# Fitting a minibinder to a LytR/AlgR response regulator

How does a small protein grip a surface where greasy side chains sit among charged ones? Burying the greasy groups pays, but every polar group stripped of water needs a new partner. That is the problem posed by this site on a LytR/AlgR family response regulator transcription factor from Paenibacillus. All structures and binding changes here are computed, not measured.

The target sequence is: MAICINNPALSKEISNRLRQCCFPNGIQVSITYHNENSLLREMSSGKYDLIFLHVNIPRQQALQIVEKSNVNVIFVCTCLTVSFYSDLGAFDNVIFLKEPSIKDNICVLVNETLRLKSIREREVLLIKNQHGIFKVRLCDILFLENHDKSIHIHTQTEAITSFSTMKEYECKLVNHGFYRCHTSYIVNTNYIASIQANVLSLINNQTIPISRYRKKGLLETYSFHGVM

The 90-residue binder starts as: MLDIEVISVRELGDLLFVTARAAPENVPKARRLLNSLPDELHPAALFVRVLRADGDDDVVPGSPEVVSPAAKERVEARVRAFVERERRRR

This is the structural model for those sequences.
């Protein structure tokens, strides 16, 4: 779990209570403390199951953290109000916890949140190949490539071969933040680090070519992941 | 017209878990609305999920939740009140 809370007393209270929680299946709590910048650098590693923020962190950084996180983010706040939290409330991975309610509620909330997982953690792609049928979370996919007459679905840790076609995957993934930027590549726009004239770079330093005629659609899809 | 279907509301102590469904274009607005409801329900914590109304055979959404009918009725009443207020503002 990551804790990014600028108030040291509150951060310590949360961590101490989390260590006292009874989690099922012998789960042990690992807590890492961050400021906003260190969290943004490390969160893409898939290292955390849950993130704690305070509403007093800078709003732009809070939005960046929530937008990039594949796991649920618990905001600790003084009250639950409509107008202050409206932008954060648009995200599918945001949970609000009242500061006075931490003592009696944090353990139950965390247990239920870990059990339910975010919608982003539960969306999967079914992949058929010679070894069977595989489920891969969409949030774990960096890109797809057509290589050696087969489709390779690349995650951060492995590549999975598929019998399906680029056209089939393009159609399946078009509403999930993926874009076919080249005849041989579909990218997850959530993992793009930079876009240049004829190439993009992913967060793992992989470079992927961009077809001239597909660049406009890529920029539109990449911008669409902004707050609406 | 904002069309939100409340699927389930689960109460666990002072915690409130709301699951709803909306058309893809309305999902962010529905989520924002449901997260704004605490003023009248006063939960200790609120977790909101909004599922997309469209289907995809190879991309599987999460399972439905078990409901609390009384809490569901209260959440539905607040959704109806909000939709009515939005109509009057037009």
């Amino acid at each position: 779990m990551a804790i990014c809370i600028n108030n040291p007393a509150l951060s310590k209270e949360i961590s101490n209570r989390l260590r006292q929680c009874c989690f099922p299946n012998g789960i042990q709590v690992s807590i890492t403390y961050h400021n906003e910048n260190s969290l943004l650098r490390e969160m893409s590693s898939g290292k955390y199951d849950l993130i704690f923020l305070h509403v007093n962190i800078p709003r732009q950084q809070a939005l960046q953290i929530v937008e990039k996180s594949n796991v649920n983010v618990i905001f600790v706040c003084t009250c639950l109000t409509v107008s202050f939290y409206s932008d954060l409330g648009a995200f599918d991975n945001v949970i609000f916890l009242k500061e006075p309610s931490i003592k009696d509620n944090i353990c139950v909330l965390v247990n239920e949140t870990l059990r339910l997982k975010s919608i982003r953690e539960r969306e999967v792609l079914l992949i058929k190949n010679q070894h069977g049928i595989f489920k891969v979370r969409l949030c774990d996919i960096l890109f797809l490539e057509n290589h050696d007459k087969s489709i390779h679905i690349h995650t951060q840790t492995e590549a999975i071969t598929s019998f399906s076609t680029m056209k089939e995957y393009e159609c399946k993934l078009v509403n999930h933040g993926f874009y076919r930027c080249h005849t041989s590549y579909i990218v997850n726009t959530n993992y793009i680090a930079s876009i240049q004239a004829n190439v993009l770079s992913l967060i793992n330093n992989q470079t992927i070519p961009i077809s001239r005629y597909r660049k406009k659609g890529l920029l539109e899809t990449y911008s669409f992941h902004g707050v609406m | 017209m904002l069309d939100i279907e409340v699927i389930s509301v689960r109460e666990l102590g002072d915690l409130l878990f709301v699951t709803a469904r909306a058309a893809p274009e309305n999902v962010p607005k529905a989520r924002r609305l449901l997260n704004s409801l605490p003023d009248e329900l006063h939960p200790a914590a609120l977790f909101v999920r909004v599922l997309r109304a469209d289907g995809d055979d190879d991309v599987v959404p999460g399972s439905p939740e078990v409901v609390s009918p009384a809490a569901k009725e209260r959440v539905e009443a607040r959704v109806r009140a909000f939709v009515e207020r939005e109509r009057r503002r037009r």

Each design mutates the parent, the best design so far, and is compared with it.

## Asn35→His/Phe47→Val

The starting binder has no reliably modelled position on the target, so neither Asn35 in its first helix nor Phe47 in its third strand has known contacts. What happens with a ring added at one and removed from the other?

The pair is predicted to be beneficial and becomes the parent. His35 hydrogen-bonds to the backbone of target Gly89 and lies against Gly89 and Phe96, while Val47 meets target Ile95. Histidine's polar ring and valine's compact shape plausibly suit these spots, but their contributions cannot be separated.

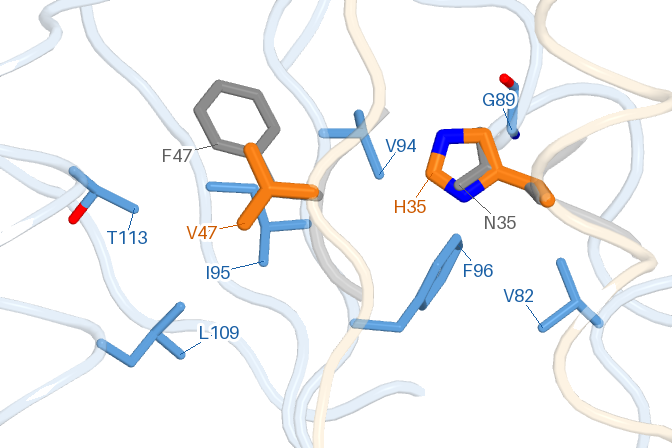
Asn35→His/Phe47→Val near target Gly89, Ile95 and Phe96, with old side chains gray, new ones orange and target residues blue. Here and below, any dashes link polar atoms that lie close in one sampled model; the text follows the consensus of the predictions, so the two can differ.

## Arg10→Lys/Asp14→Tyr/Leu15→Met/Phe17→Leu

These binder residues face a target helix. Arg10 forms a salt bridge with Glu112, Asp14 grazes Asn105, Leu15 rests on Asn105, Val108 and Leu109, and Phe17 covers Glu112 and Leu116. Can this face be remodelled?

The design is predicted to bind more weakly, and its placement becomes uncertain. Three swaps preserve charge or greasiness, so shape may matter, though Tyr14 could also be responsible.

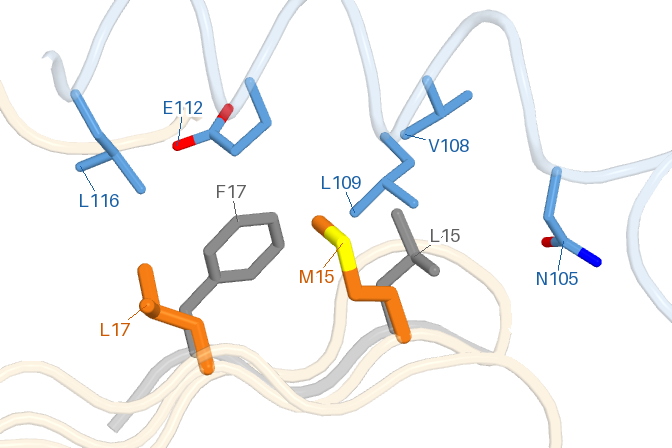
Leu15→Met and Phe17→Leu beside target Val108, Leu109, Glu112 and Leu116.

## Pro28→Trp/His35→Ile/Ala45→Trp/Val60→Ile

Binder Pro28 touches target Met228, His35 bonds to Gly89, Ala45 sits against Leu97 and Leu109, and Val60 brushes Arg122. What does more hydrophobic bulk do?

It is predicted to destabilize the complex greatly, leaving no dependable model. Isoleucine cannot make histidine's side-chain hydrogen bond, and tryptophan may not fit where alanine did.

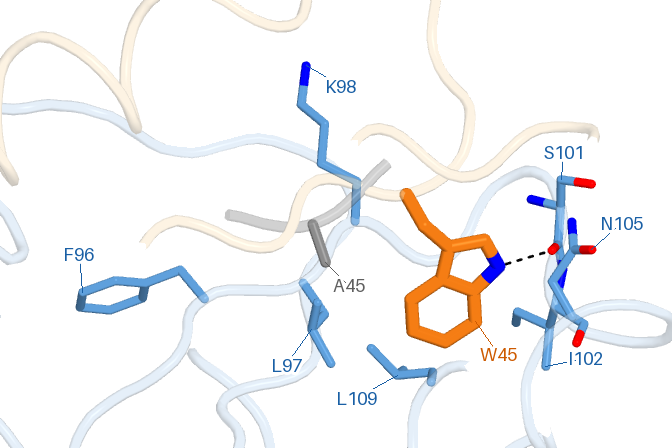
Ala45→Trp among target Phe96, Leu97 and Leu109.

## Asp14→Asn/Pro28→Leu/Arg31→His/Arg52→Gln

Helical Arg31 of the binder bonds to the backbone of target Ala90 and lies along Ala90, Phe91 and Asp92. Pro28 meets Met228, while Asp14 only skims Asn105 and Arg52 skims Asn175 and His176. How does the binder fare with three fewer charged residues and a proline replaced?

The mutations are predicted to be deleterious, and no clear arrangement emerges. Histidine may lack the reach and charge that suit the loop around Asp92, although it is not tested alone.

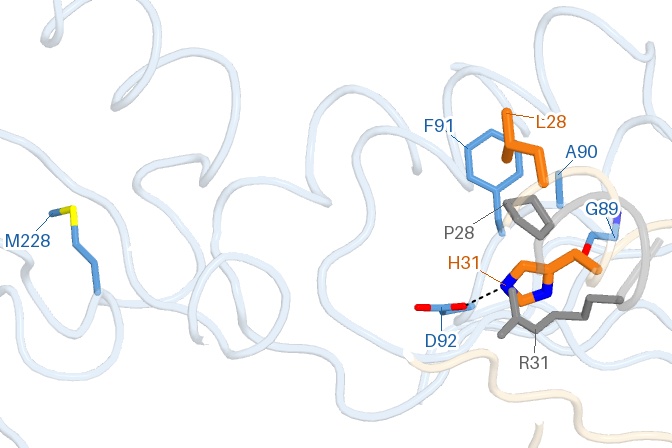
Arg31→His and Pro28→Leu near target Ala90, Phe91, Asp92 and Met228.

## Val60→Lys

Val60, in a binder loop, makes only glancing contact with target Arg122. Does a positive charge here matter?

The mutation is predicted to be neutral, and the parent stays. Lys60 finds no lasting partner, probably remaining in water. The contact between binder Val47 and target Ile95 also drops out, without an evident net cost.

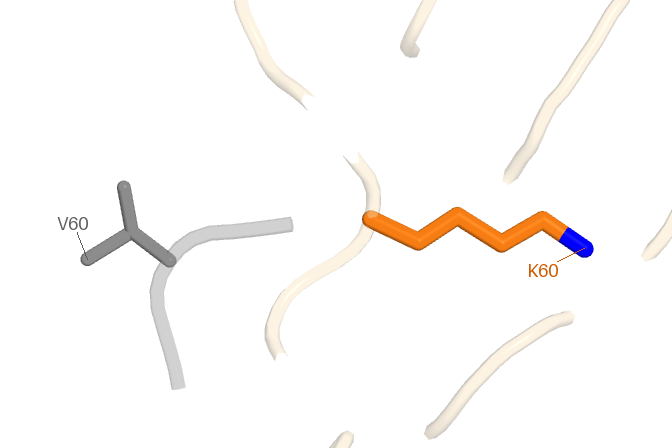
Val60→Lys, with the old binder laid onto the new pose and no target residue near enough to draw.

## Arg31→Lys

Binder Arg31 hydrogen-bonds to the target backbone at Ala90. Can lysine stand in?

Predicted binding is essentially unchanged, so arginine is kept. Lys31 gives up that bond but still lies along Ala90, Phe91 and Asp92, and forms a salt bridge with Asp92. A long, positive side chain seems to serve either way.

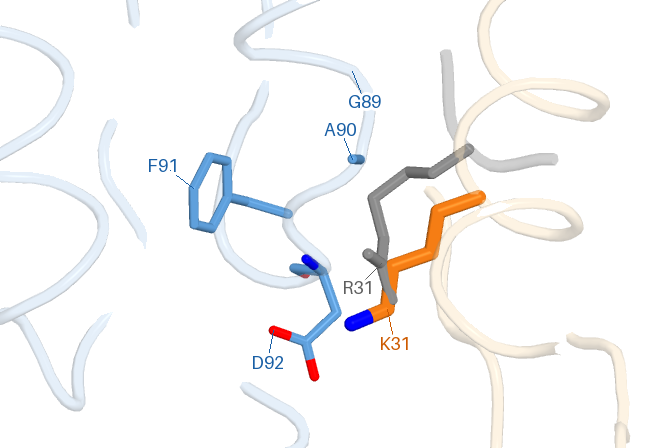
Arg31→Lys beside target Ala90, Phe91 and Asp92.

## Ala45→Gly

The methyl group of binder Ala45 nestles against target Leu97 and Leu109. What happens without it?

Its removal is predicted to be neutral and is not carried forward. Gly45 only grazes Phe96 and Leu97, but neighbouring binder Leu46 gains a backbone hydrogen bond with target Phe96. Strand pairing may offset the lost packing.

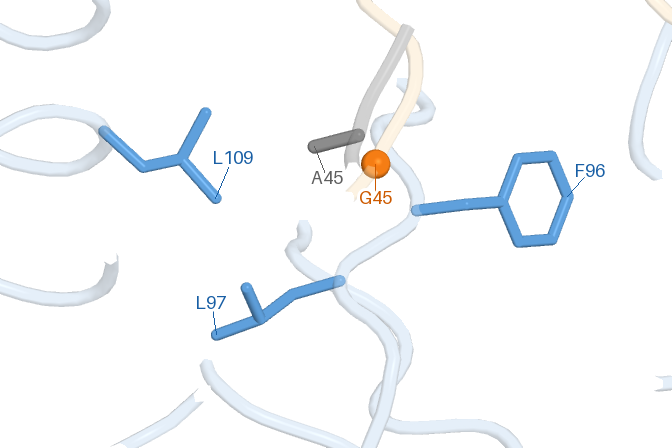
Ala45→Gly near target Phe96, Leu97 and Leu109.

## Leu12→Ile/Arg32→Leu

Binder Leu12 leans on target Val108 and Glu112. Arg32 contacts Ser86 and Ala90 and bonds to the Ser86 backbone. Will branched hydrocarbon serve at both positions?

The design is predicted to bind about as well as the parent, which remains. Ile12 keeps the same neighbours, and Leu32 covers Ser86, Gly89 and Ala90 without the hydrogen bond. Arginine's carbon chain may therefore matter more here than its charge.

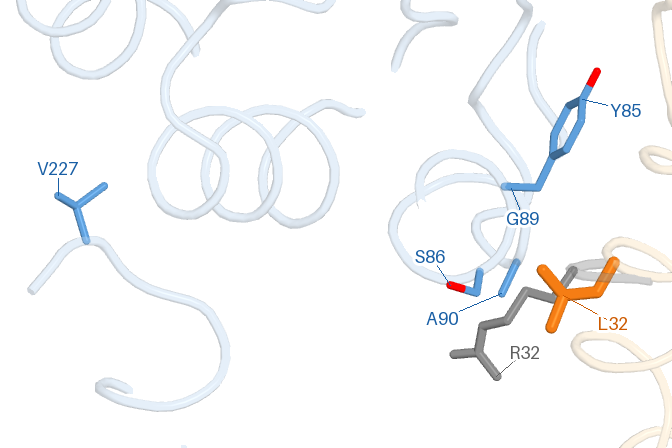
Arg32→Leu beside target Ser86, Gly89 and Ala90.

## Leu15→Phe

On the binder's second strand, Leu15 fits against target Asn105, Val108 and Leu109. How does an aromatic ring compare?

Phenylalanine is predicted to weaken binding, and the binder loses its well-defined position. This single mutation suggests that greasiness is not enough: the spot seems to favor leucine's size and branching.

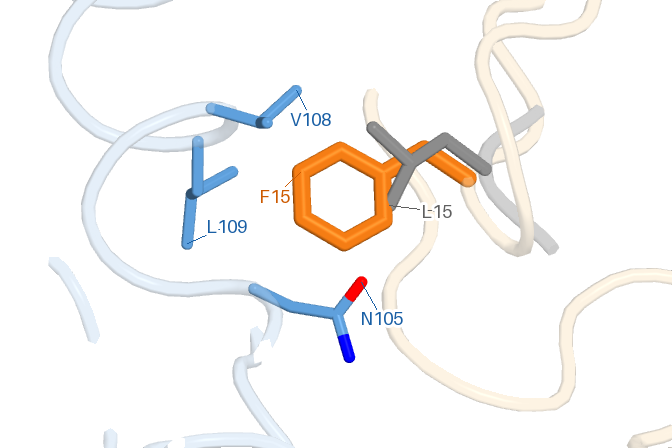
Leu15→Phe facing target Asn105, Val108 and Leu109.

## Arg10→Met/Phe17→Ser/Arg52→Thr/Val60→Ile

Binder Arg10 pairs with target Glu112 but lies near the like charge of Arg115. Phe17 covers Glu112 and Leu116, while Arg52 and Val60 make only light contact. What follows from exchanging these partners?

The complex is predicted to be destabilized. Met10 merely brushes Glu112 and Arg115, Ser17 hydrogen-bonds to Glu112 but leaves Leu116, Thr52 has no steady partner, and the Ile60 backbone bonds to Arg115. Binder Ala45 also loses target Leu97. New hydrogen bonds, including several from binder Arg31, apparently fail to repay the lost packing and salt bridge.

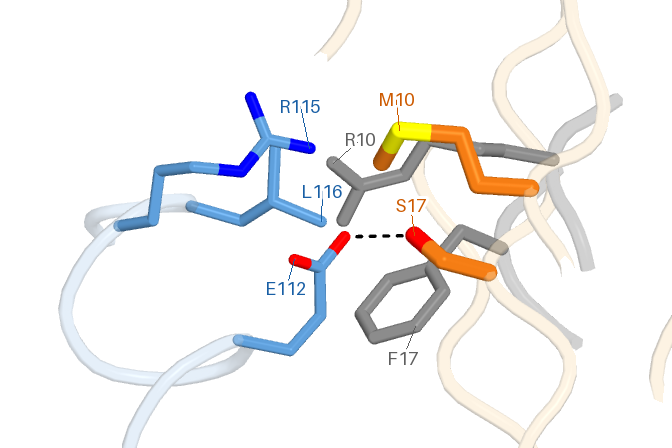
Phe17→Ser and Arg10→Met near target Glu112, Arg115 and Leu116.

## Leu15→Arg/Pro28→Thr/Leu46→Arg/Val47→Ala

Binder Leu15 contacts target Val108 and Leu109, Pro28 meets Met228, Leu46 skims Ile95 and Phe96, and Val47 rests on Ile95. How do charged and smaller residues perform here?

They are predicted to be strongly deleterious, with no trustworthy docking arrangement. Charges against greasy surfaces are costly to pull from water, and alanine probably covers less of Ile95. Any of these could contribute.

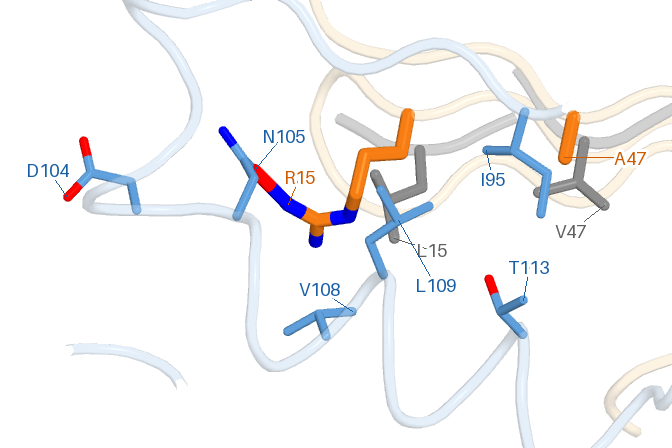
Leu15→Arg and Val47→Ala near target Ile95, Val108 and Leu109.

## His35→Gly/Ala44→Phe

Binder His35 engages target Gly89 and Phe96. Ala44, in the loop before the third strand, pairs its backbone with Lys98 and touches Asn105. Can bulk move from one position to the other?

Much weaker binding is predicted, and the binder no longer settles in a clear position. Glycine removes histidine's side-chain contacts and tends to loosen helices, while phenylalanine may crowd the backbone pairing.

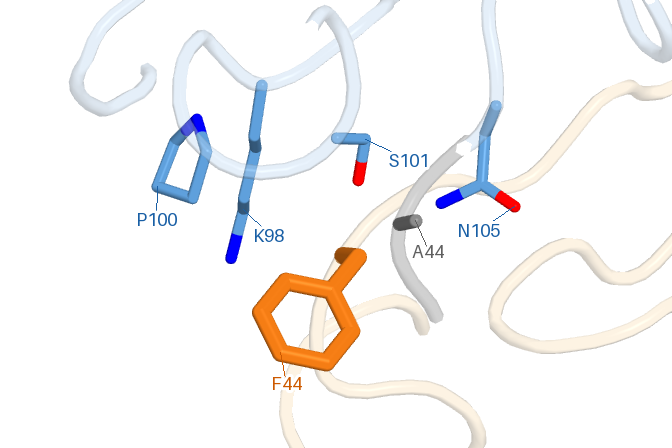
Ala44→Phe near target Lys98, Ser101 and Asn105.

## Phe17→Met/Pro43→Leu/Ala44→Lys/Val60→Leu

Binder Pro43 and Ala44 both make backbone hydrogen bonds to target Lys98. Phe17 lies over Glu112 and Leu116, and Val60 grazes Arg122. What do more flexible side chains bring?

This design is predicted to bind more weakly, and its contacts cannot be assigned reliably. Losing proline may relax the loop, and Lys44 puts a like charge near Lys98. The missing ring at 17 is another candidate.

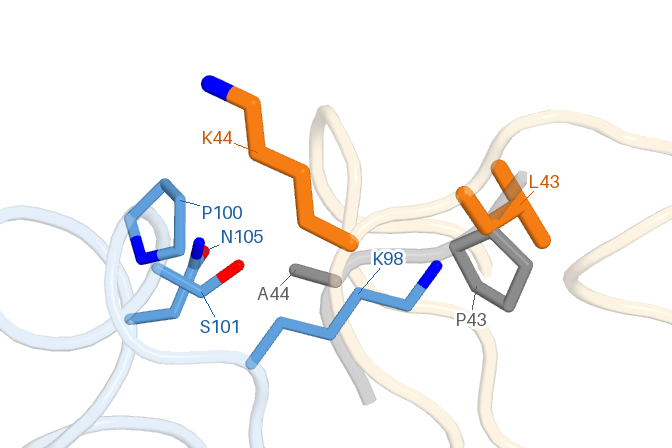
Ala44→Lys and Pro43→Leu near target Lys98, Pro100 and Asn105.

## Phe17→Tyr

Binder Phe17 spans target Glu112 and Leu116. Does adding a hydroxyl change things?

The predicted effect is neutral, and phenylalanine stays. Tyr17 keeps both contacts, suggesting that the ring is the useful part. Binder Arg10 loses its salt bridge, as it also does with Lys31 and Gly45, so that bridge appears dispensable.

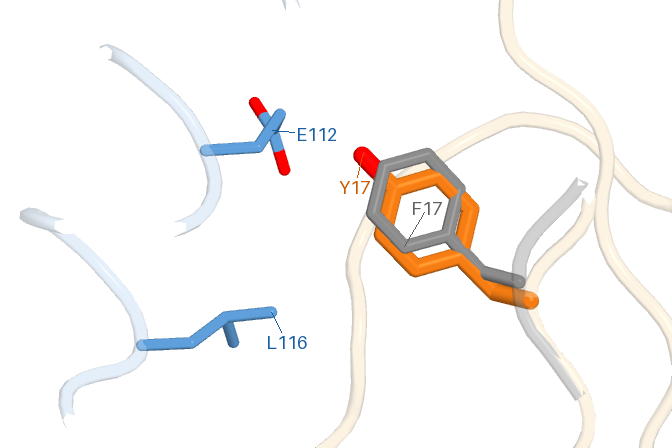
Phe17→Tyr against target Glu112 and Leu116.

## Asp58→Ser

Asp58 sits in a binder loop with no persistent target contact. Can removing its charge have an effect?

Serine is predicted to stabilize the complex, giving a new parent. Ser58 has no steady partner either, but the binder shifts. Its Arg49 bonds to the backbone of target Asn175, trading a nearby like charge at Arg122 for one at Arg120, and its Leu51 settles against Asn175. The benefit seems indirect, and the contacts do not show why the shift occurs.

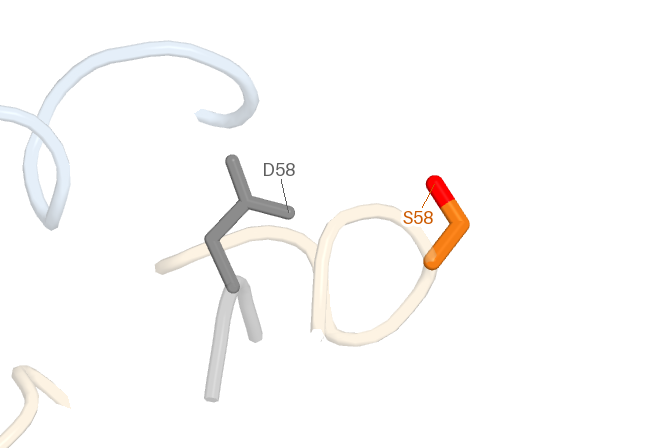
Asp58→Ser, with the old binder laid onto the new pose and no target residue near enough to draw.

## Glu25→Arg/Pro38→Leu/Leu46→Ile/Val60→Pro

In this parent, binder Glu25 and Val60 have no stable partners. Helical Pro38 touches target Leu80, and Leu46 skims Leu80, Ile95 and Phe96. What happens when one proline leaves a helix and another enters a loop?

The design is predicted to bind more tightly and becomes the parent. Leu38 lies against target Lys98, Ile46 still skims Ile95 and Phe96, Pro60 brushes Glu123, and Arg25 stays free. Binder Arg32 and His35 gain hydrogen bonds to the backbones of target Gly89 and Val94, respectively. A more regular helix may seat better, though no single mutation can be credited.

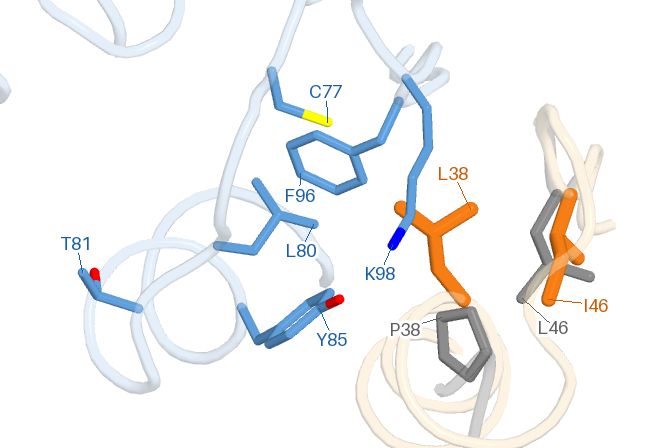
Pro38→Leu and Leu46→Ile near target Leu80, Phe96 and Lys98.

## His35→Tyr/Asp39→Glu/Ala44→Pro/Pro64→Ala

Binder His35 now bonds to the backbones of target Gly89 and Val94. Asp39 hydrogen-bonds to Tyr85 and forms a salt bridge with Lys98, Ala44 pairs with Lys98 and touches Asn105, and Pro64 has no steady partner. How does this network respond to new shapes?

The mutations are predicted to destabilize the complex severely. Tyr35 keeps the bond to Val94 but loses that to Gly89, and Glu39 keeps Lys98 but loses Tyr85. Pro44 retains the backbone pairing, trading Asn105 for Ser101, and Ala64 remains free. The binder shifts, taking Phe17 off target Leu116 and Pro28 off target Phe224. Longer side chains at 35 and 39 may displace the helix, although the proline changes could contribute.

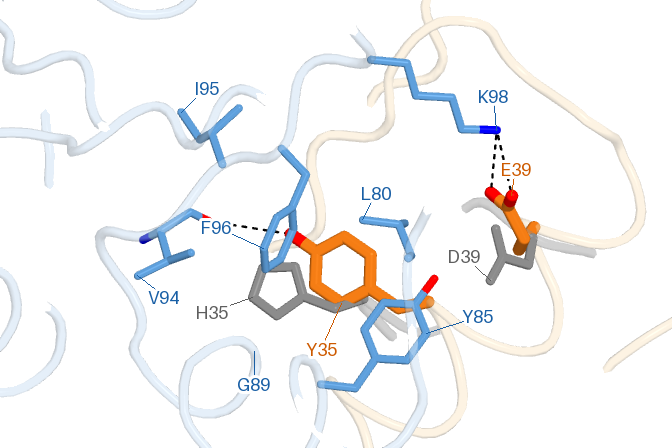
His35→Tyr and Asp39→Glu near target Tyr85, Gly89, Val94 and Lys98.

## What this target asks of a binder

The best design overall carries Glu25→Arg/Asn35→His/Pro38→Leu/Leu46→Ile/Phe47→Val/Asp58→Ser/Val60→Pro. It is predicted to bind far more tightly than the starting binder, with a confidently modelled interface.

Its sequence is: MLDIEVISVRELGDLLFVTARAAPRNVPKARRLLHSLLDELHPAAIVVRVLRADGDDSVPPGSPEVVSPAAKERVEARVRAFVERERRRR

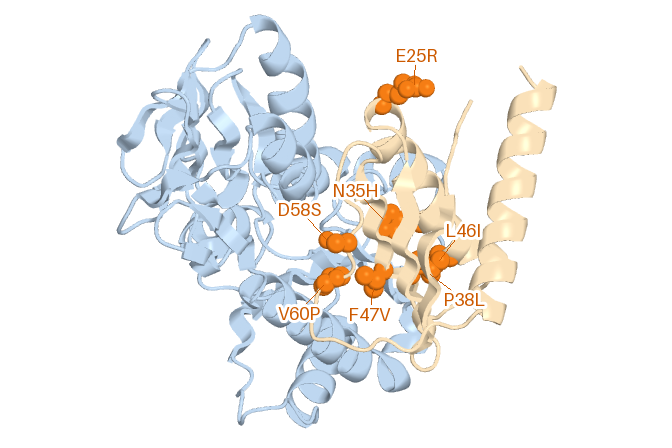
The final complex, with the target pale blue, the binder pale orange and side chains that differ from the start as orange spheres.

On the binder's first helix, the predictions favor histidine at 35, bonding to the target backbone at Gly89 and Val94, and aspartate at 39, linking Tyr85 and Lys98. Every design that replaces His35 is predicted to be much worse, though always with other mutations present. Position 31 accepts arginine or lysine near target Asp92, and 32 accepts arginine or leucine.

Along the target strand from Ile95 to Lys98, they favor compact binder residues: alanine at 44, alanine or glycine at 45 and valine at 47. Against the target helix from Val108 to Leu116, they favor leucine or isoleucine at 12, leucine at 15 and an aromatic ring at 17. Binder Arg49, Leu51, Arg52 and Asp56 extend the modelled interface to the target segment from Cys171 to Asn175, and serine is preferred to aspartate in the adjoining binder loop at 58.

The predictions argue most directly against phenylalanine at 15. Less certainly, they discourage bulk at 44 and 45, charge against the greasy patches, and giving up the ring at 17 for a hydrogen bond.